The target is UPF0125 protein BC443_14295, from Halomonadaceae.

Target sequence: MTNVEVAFATPEHQIIVRLSLEPDMSARQAVMLADLPTRHSAWAGFDFATAPLGIFGERLRAPEDYSPLEGERIEVYRPLEIDPKQARRERAASVTSR

Starting minibinder sequence: SEREKKILRLSELYENLVILLMVWLSTDDEEEKNEIESEFAEIFKEHKELAKELLGIDYGNLGPKEAVIAFQSTMKEVHQFLKREEKKMQ

Modelled complex:
């Protein structure tokens, strides 16, 4: 078992969830195990399955493929407020109308 | 002791700065980023003095954005120091 923390912060609310992981569990799996949407009503609409993750302020490139080490704290960054599909459509339309 | 009080203070400042860094990394709104950087810089004044005294880390004089980036680059070292010192105080 690997002991880790999952931290999530907004300007209004912050949490640290302590977890014990199987050795082959990824950082993404740890975040999903923390069950963050149930920990504050304001968080129910956040997509933690795709939220950016980091450790010591460095973004993990492949959080689904990284297994955290003993004592590491996984930092959950808030998803962007802009819908990625909507933003891509707007940029594509802008390019074609140049 | 005075040293123990300074370590506890550094820990408090560190955790506040981590929160601000996480929010800073979570937003692409330029005005929100600037506000966070200003709040960060105020806390960082005391944090950098304690980090220099206790760990020997010399951040120097930095603008607000540079302070966030410098803190980010030294987070692991400061975190590990605080964990070691807190263990000694138990």
């Amino acid at each position: 078992m690997t002991n880790v923390e999952v931290a999530f912060a907004t300007p209004e609310h912050q949490i640290i969830v302590r977890l014990s992981l199987e050795p082959d569990m990824s950082a993404r799996q740890a975040v999903m195990l923390a069950d963050l949407p149930t920990r504050h009503s304001a968080w129910a609409g956040f997509d933690f399955a795709t939220a950016p993750l980091g450790i010591f302020g460095e973004r993990l490139r492949a959080p689904e493929d990284y297994s955290p080490l003993e004592g590491e704290r996984i930092e959950v960054y808030r998803p962007l407020e802009i819908d990625p599909k909507q933003a891509r459509r707007e940029r594509a339309a802008s390019v074609t109308s140049r | 002791s005075e040293r123990e009080k300074k370590i506890l203070r550094l820990s408090e400042l560190y955790e506040n700065l981590v929160i601000l860094l996480m929010v800073w990394l979570s937003t692409d709104d330029e005005e929100e980023k600037n506000e966070i950087e200003s709040e960060f810089a105020e806390i960082f004044k005391e944090h950098k003095e304690l980090a220099k005294e206790l760990l020997g880390i010399d951040y120097g004089n930095l603008g607000p954005k540079e302070a966030v980036i410098a803190f980010q680059s030294t987070m692991k070292e400061v975190h590990q120091f605080l964990k070691r010192e807190e263990k000694k105080m138990q």

Every structure and outcome here is a computer prediction, with nothing measured in a lab.

## Round 1: K76V

K76V makes the binder's predicted binding far worse than that of the starting design. Lys76, on the binder's third helix, rests against the target's Phe56, and its long hydrocarbon stem plausibly suits that aromatic ring. With valine, the binder cannot be placed reliably on the target, so there are no new contacts to interpret.

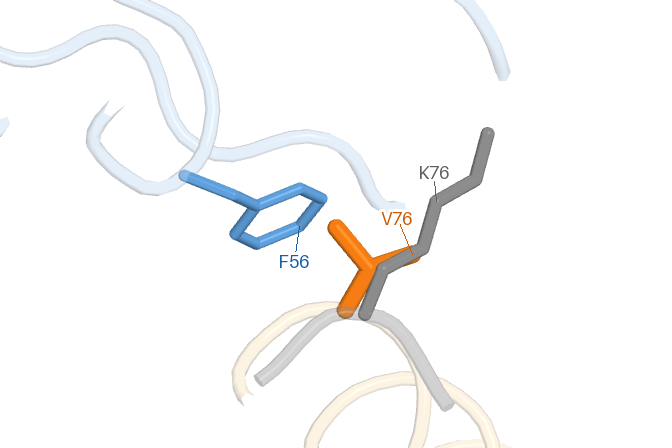
K76V beside the target's Phe56, with the old side chain in gray, the new one in orange and the target in blue. Here and below, any dashes link polar atoms that lie close in one sampled model; the text counts only contacts that most of the models share.

## Round 2: Q72K

Owing to Q72K, the modelled complex strengthens, and this becomes the best design so far. Gln72, on the binder's third helix, lies against the target's Gly57 and hydrogen bonds to its backbone. Lysine does both and adds a salt bridge to the target's Glu58. The gain probably comes from pairing opposite charges while preserving what glutamine already provides.

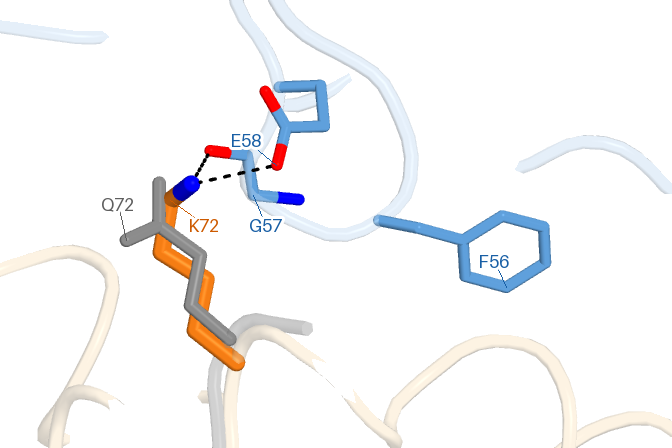
Q72K with the target's Phe56, Gly57 and Glu58.

## Round 3: L25W

Given L25W, the binder is predicted to bind far more loosely than the best design so far. Leu25, on its first helix, sits against the target's Gly57 and Tyr77, and tryptophan touches the same residues. Elsewhere, binder His79 gains a hydrogen bond to the backbone of target Gly71, while binder Met22 loses target Ala9. The large ring may fit awkwardly, but these contacts do not explain so steep a drop.

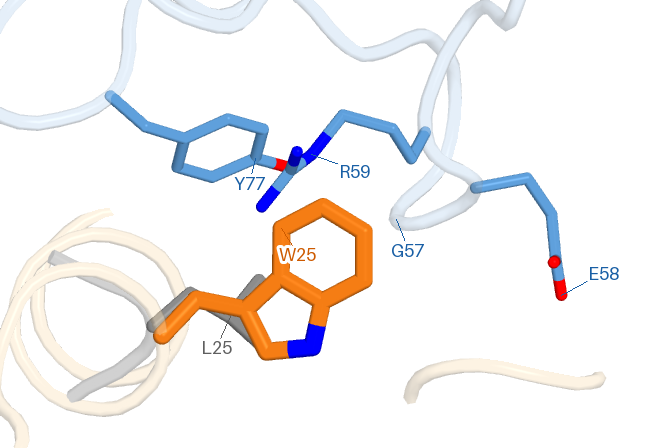
L25W with the target's Gly57, Glu58, Arg59 and Tyr77.

## Round 4: D28E

With D28E, the binder's predicted hold on the target is about the same, so the mutation is not kept. Asp28 lies in a binder loop and has no steady target contact in the best design so far. The longer glutamate reaches the target's Arg78 and forms a salt bridge. A new charge pair need not help, perhaps because shedding water and restraining a flexible side chain offset the attraction.

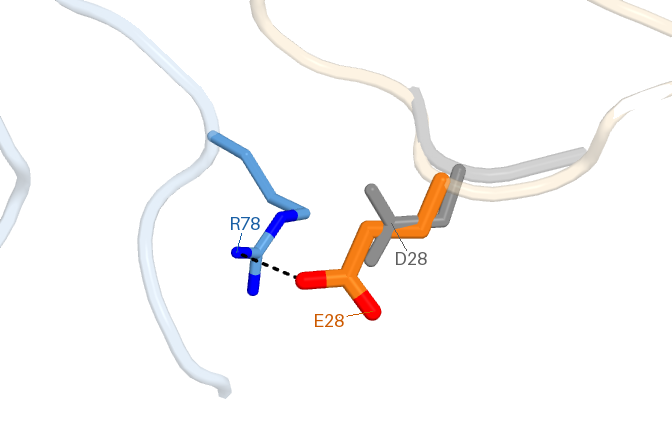
D28E beside the target's Arg78.

## Round 5: A67S

A67S leaves the binder's predicted binding essentially as it is, and alanine stays. Neither side chain makes lasting contact with the target from this spot on the binder's third helix, so the added hydroxyl presumably has nothing to offer the interface.

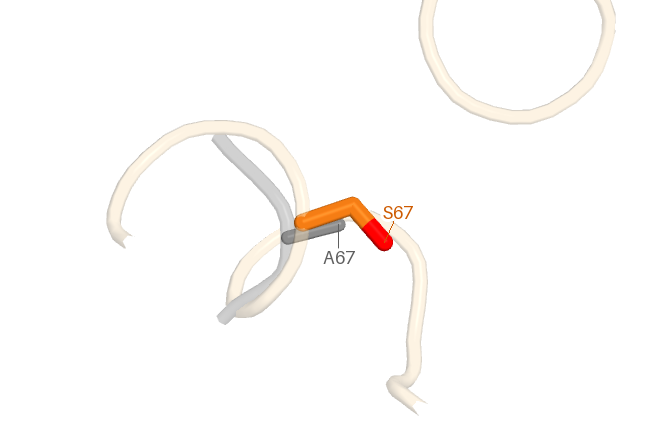
A67S, with no target residue near enough to be drawn.

## Round 6: D28Q

After D28Q, the modelled complex stays about as strong as before, and aspartate is retained. Neither residue engages the target steadily, which suggests that the charge on this binder loop position matters little. Binder Met22 again loses target Ala9, so that loss alone is unlikely to explain the drop with L25W.

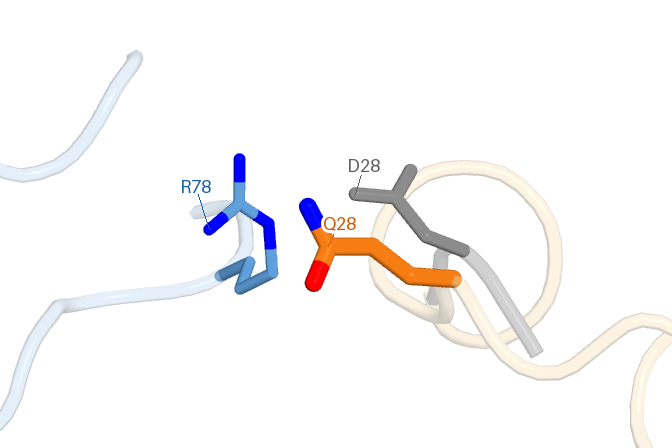
D28Q near the target's Arg78.

## Round 7: K76V

With K76V, now tried on the binder carrying Lys72, predicted binding is looser. Valine touches the target's Phe56 as lysine does, while binder Met22 parts from target Ala9. Since valine does worse in both backgrounds, merely reaching the ring appears insufficient. A short, β-branched side chain may cover it less well and is also less comfortable in a helix.

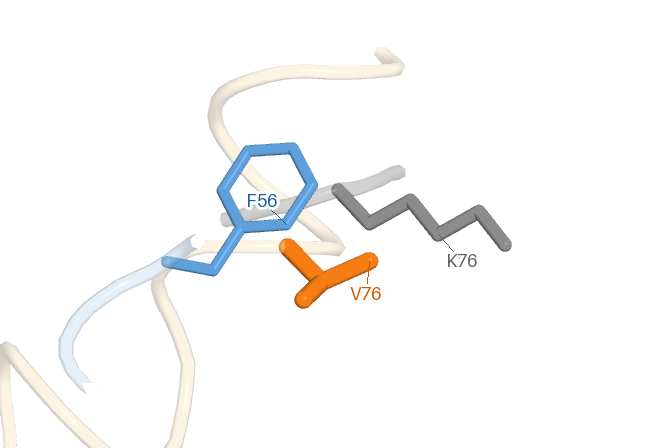
K76V next to the target's Phe56.

## Round 8: V23Q

With V23Q, the computed hold on the target is roughly unchanged, and valine stays. Val23, on the binder's first helix, nestles against the target's Ala9, Thr10 and Pro11. Glutamine keeps the latter two and hydrogen bonds to the Thr10 backbone, but both it and binder Met22 lose Ala9. This looks like an even trade of nonpolar contact for a polar bond.

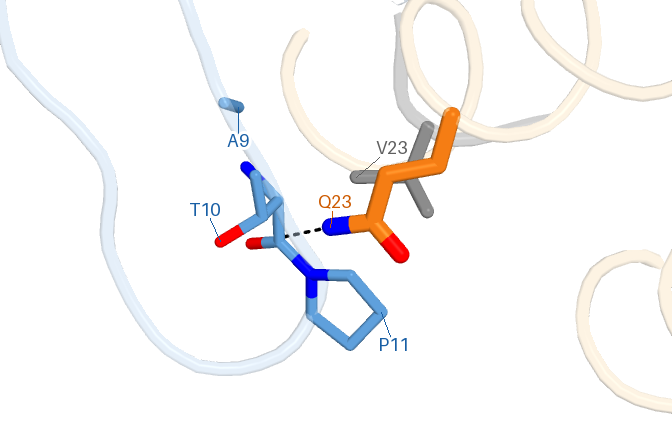
V23Q with the target's Ala9, Thr10 and Pro11.

## Round 9: Y14I

Y14I is predicted to make the binder bind far worse. Tyr14, on its first helix, only grazes the target's Phe56, and isoleucine has no steady target contact. Binder Ile19 and Met22 pick up target Ala9 and Tyr77 respectively, but the salt bridge from binder Glu15 to target Arg73 disappears. Tyrosine may help seat the helix, so a residue with little direct contact can still matter.

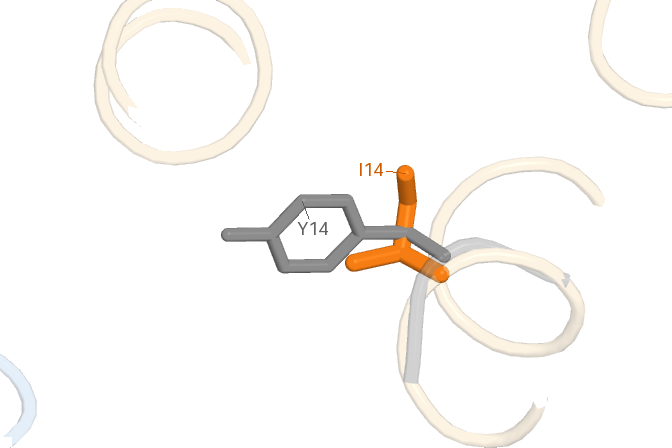
Y14I, with the old binder overlaid on the new pose and no target residue close enough to draw.

## Round 10: L25S

Owing to L25S, the modelled complex weakens sharply. Serine keeps leucine's contact with the target's Tyr77 but no longer reaches Gly57. Binder Lys83 gains a salt bridge to target Glu5, although it also nears the like charge of target Arg73. The likeliest cost is that a small polar side chain cannot cover the surface leucine buries.

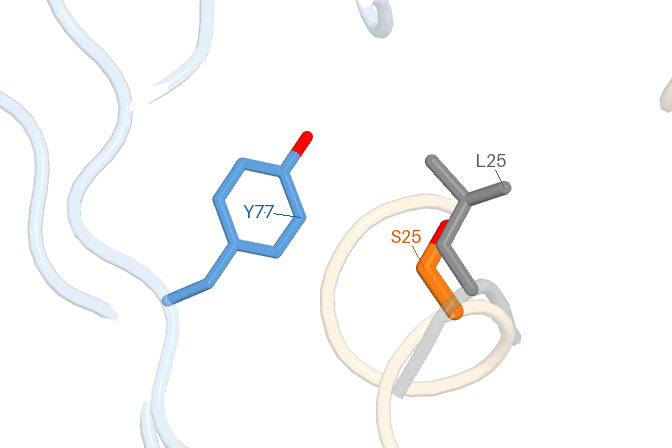
L25S beside the target's Tyr77, with the old binder overlaid on the new pose.

## Round 11: D28N

Carrying D28N, the binder is expected to bind much like the best design so far, which stays in place. Asparagine has nearly the shape of aspartate without the charge, and neither holds a target contact. Alongside glutamate and glutamine, it suggests that this binder loop position accepts a range of polar residues.

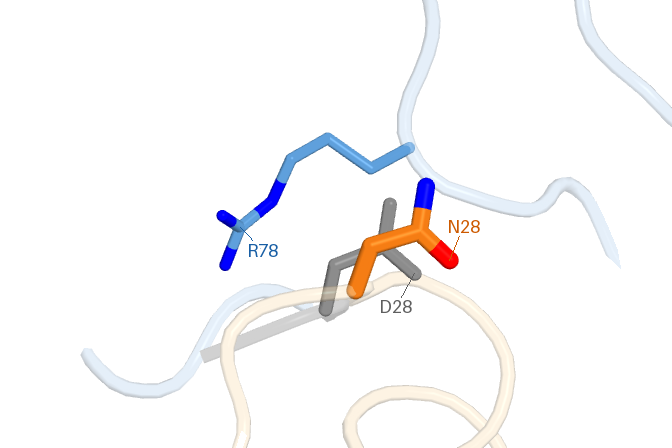
D28N near the target's Arg78.

## Round 12: L25P

With L25P, the binder's predicted hold loosens. Proline loses leucine's contacts with the target's Gly57 and Tyr77, and the binder shifts. Its Ser26 loses a hydrogen bond to the backbone of target Arg78, and its Lys72 loses the salt bridge to target Glu58. Meanwhile, binder Met22 reaches target Tyr77, and binder Lys83 approaches the positive target Arg73. Proline lacks the backbone hydrogen that helices use for bonding, so a distorted helix could explain these widespread changes.

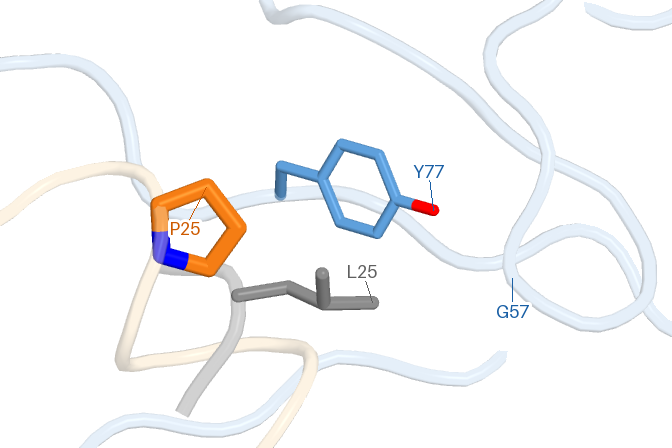
L25P with the target's Gly57 and Tyr77.

## Round 13: I19F

I19F makes predicted binding far better, and it joins Q72K in the best design so far. Ile19, on the binder's first helix, touches only the target's Gln14, whereas phenylalanine spans Ala9, Gln14 and Ile16 on the target's strands. The broad ring probably buries nonpolar surface that isoleucine leaves open. Binder Met22 also gains target Tyr77, though binder Ser26 gives up its hydrogen bond to the backbone of target Arg78.

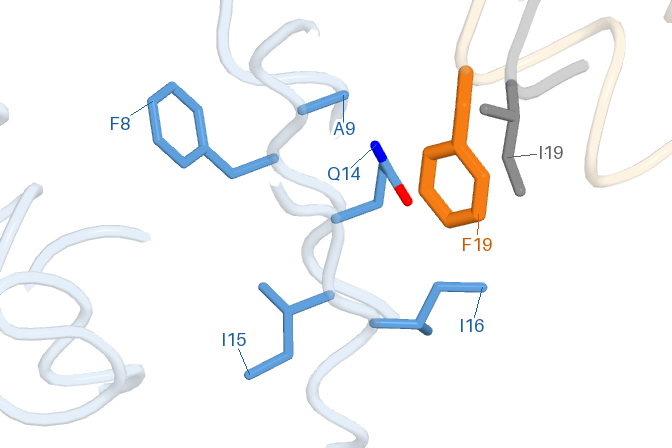
I19F with the target's Phe8, Ala9, Gln14, Ile15 and Ile16.

## Round 14: V18D

Owing to V18D, the modelled complex weakens greatly. Val18, on the binder's first helix, just brushes the target's Arg73. Aspartate forms a salt bridge with it but also sits close to the target's negative Glu75. Repulsion and the cost of partly burying a charge probably outweigh the pairing. Binder Met22 loses target Ala9, and added hydrogen bonds from binder Ser26 and His79 to the target backbone do not rescue the design.

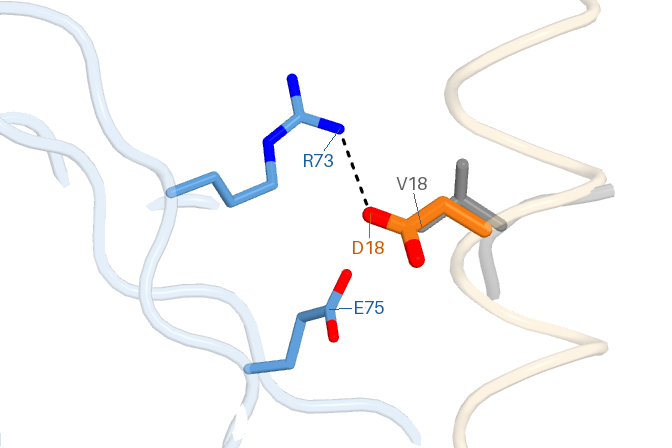
V18D with the target's Arg73 and Glu75.

## Round 15: M22Q

Given M22Q, the binder is predicted to bind far more loosely. Met22, on its first helix, lies across the target's Ala7, Phe8, Ala9, Glu75 and Tyr77. Glutamine keeps only Ala7 and Glu75 from this set, while hydrogen bonding to the target backbone at Ala7 and Val76. Binder Ser26 also regains its bond to the backbone of target Arg78. These polar bonds seem a poor replacement for methionine's broad nonpolar fit.

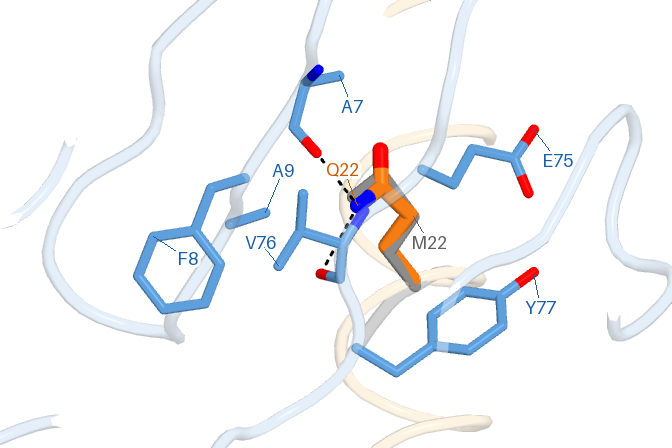
M22Q with the target's Ala7, Phe8, Ala9, Glu75, Val76 and Tyr77.

## Round 16: E32F

With E32F, the computed hold on the target loosens. Glu32, on the binder's second helix, forms a salt bridge with the target's Arg78, which phenylalanine exchanges for contact with target Pro11. Binder Asp28 now pairs with that arginine, and binder Ser26 bonds to its backbone, but apparently neither makes up for the glutamate.

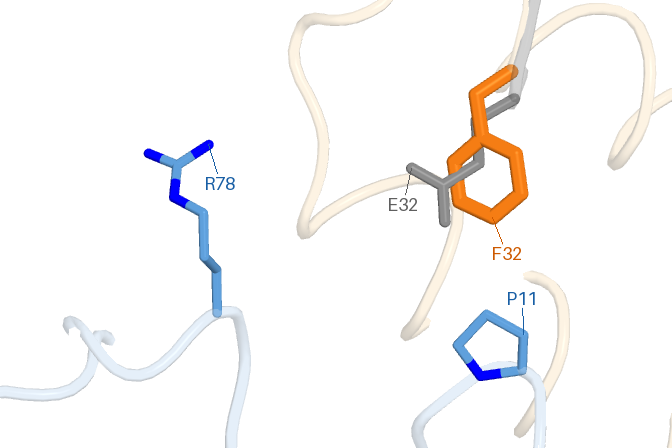
E32F with the target's Pro11 and Arg78.

## Round 17: M22V

M22V makes the binder's predicted binding worse. Valine retains the target's Ala9 and Glu75 but loses methionine's contacts with Ala7, Phe8 and Tyr77. The bond from binder Ser26 to the target backbone returns, again without saving the variant. Taken with M22Q, this suggests that the position needs both nonpolar character and reach.

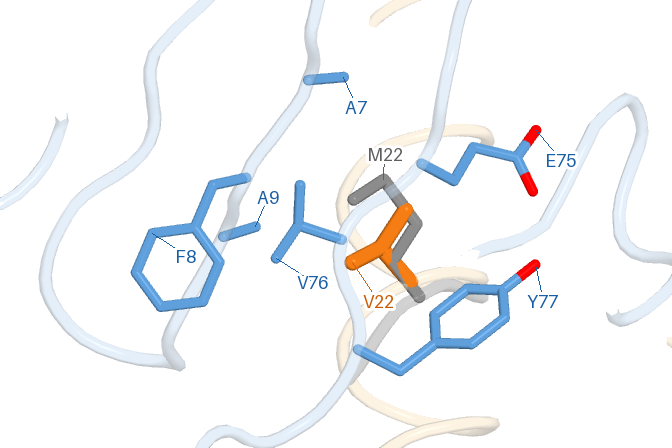
M22V with the target's Ala7, Phe8, Ala9, Glu75, Val76 and Tyr77.

## Round 18: E15D

Owing to E15D, the modelled complex strengthens, and the mutation is kept. On the binder's first helix, aspartate preserves glutamate's salt bridge to the target's Arg73 and adds contact with target Ile16. Binder His79 now also touches that arginine and hydrogen bonds to the backbone of target Gly71. The shorter side chain may let the surfaces settle closer, outweighing the loss of contact between binder Ser26 and target Tyr77 and the approach of binder Lys83 to the positive target Arg18.

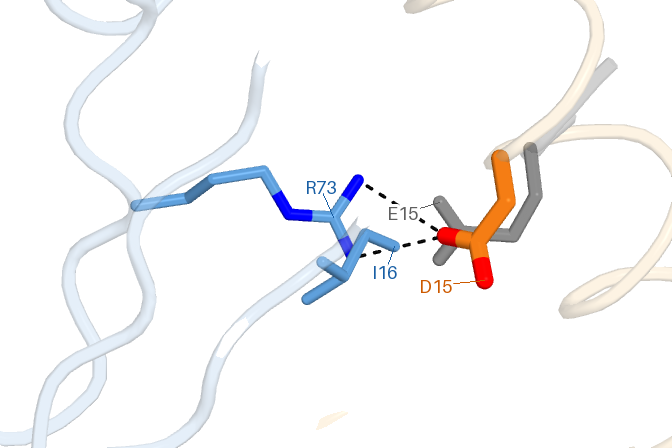
E15D with the target's Ile16 and Arg73.

## What this target wants

The best design overall carries E15D+I19F+Q72K. It is predicted to bind far better than the start, with a confidently modelled interface.

Final sequence: SEREKKILRLSELYDNLVFLLMVWLSTDDEEEKNEIESEFAEIFKEHKELAKELLGIDYGNLGPKEAVIAFKSTMKEVHQFLKREEKKMQ

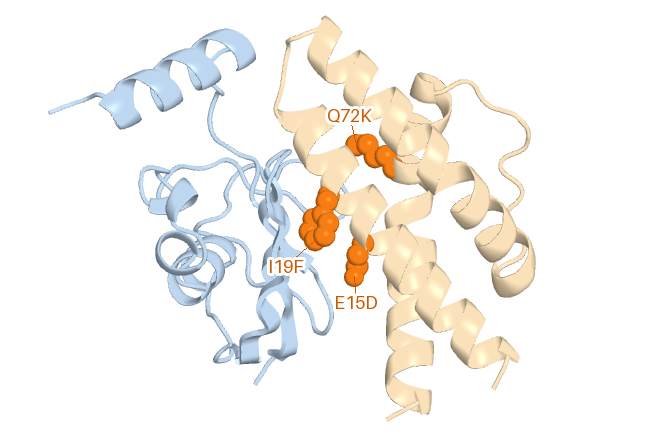
The whole final complex, with the target in pale blue, the binder in pale orange and the side chains changed by E15D+I19F+Q72K as orange spheres.

The predictions favor a nonpolar face on the binder's first helix. It has an aromatic Phe19 over the target's Ala9, Gln14 and Ile16, a long, flexible Met22 across the target's strands, and a medium-sized Leu25 against target Gly57 and Tyr77. Binder Tyr14 is worth keeping despite its slight contact. On the third helix, binder Met75, Lys76 and His79 gather around target Phe56, although only Lys76 is tested by mutation.

Around that core, the predictions favor matched charges: binder Asp15 with target Arg73, binder Glu32 with target Arg78, and binder Lys72 with target Glu58. The binder tolerates glutamine at 23, several polar residues at 28 and serine at 67, without predicted gain.

They disfavor a polar or shortened side chain at binder position 22, a bulky, small polar or helix-breaking one at 25, isoleucine at 14, phenylalanine at 32, valine at 76, and an acid at 18 beside the target's Glu75. An extra hydrogen bond or salt bridge is a poor bargain here when it costs broad nonpolar contact.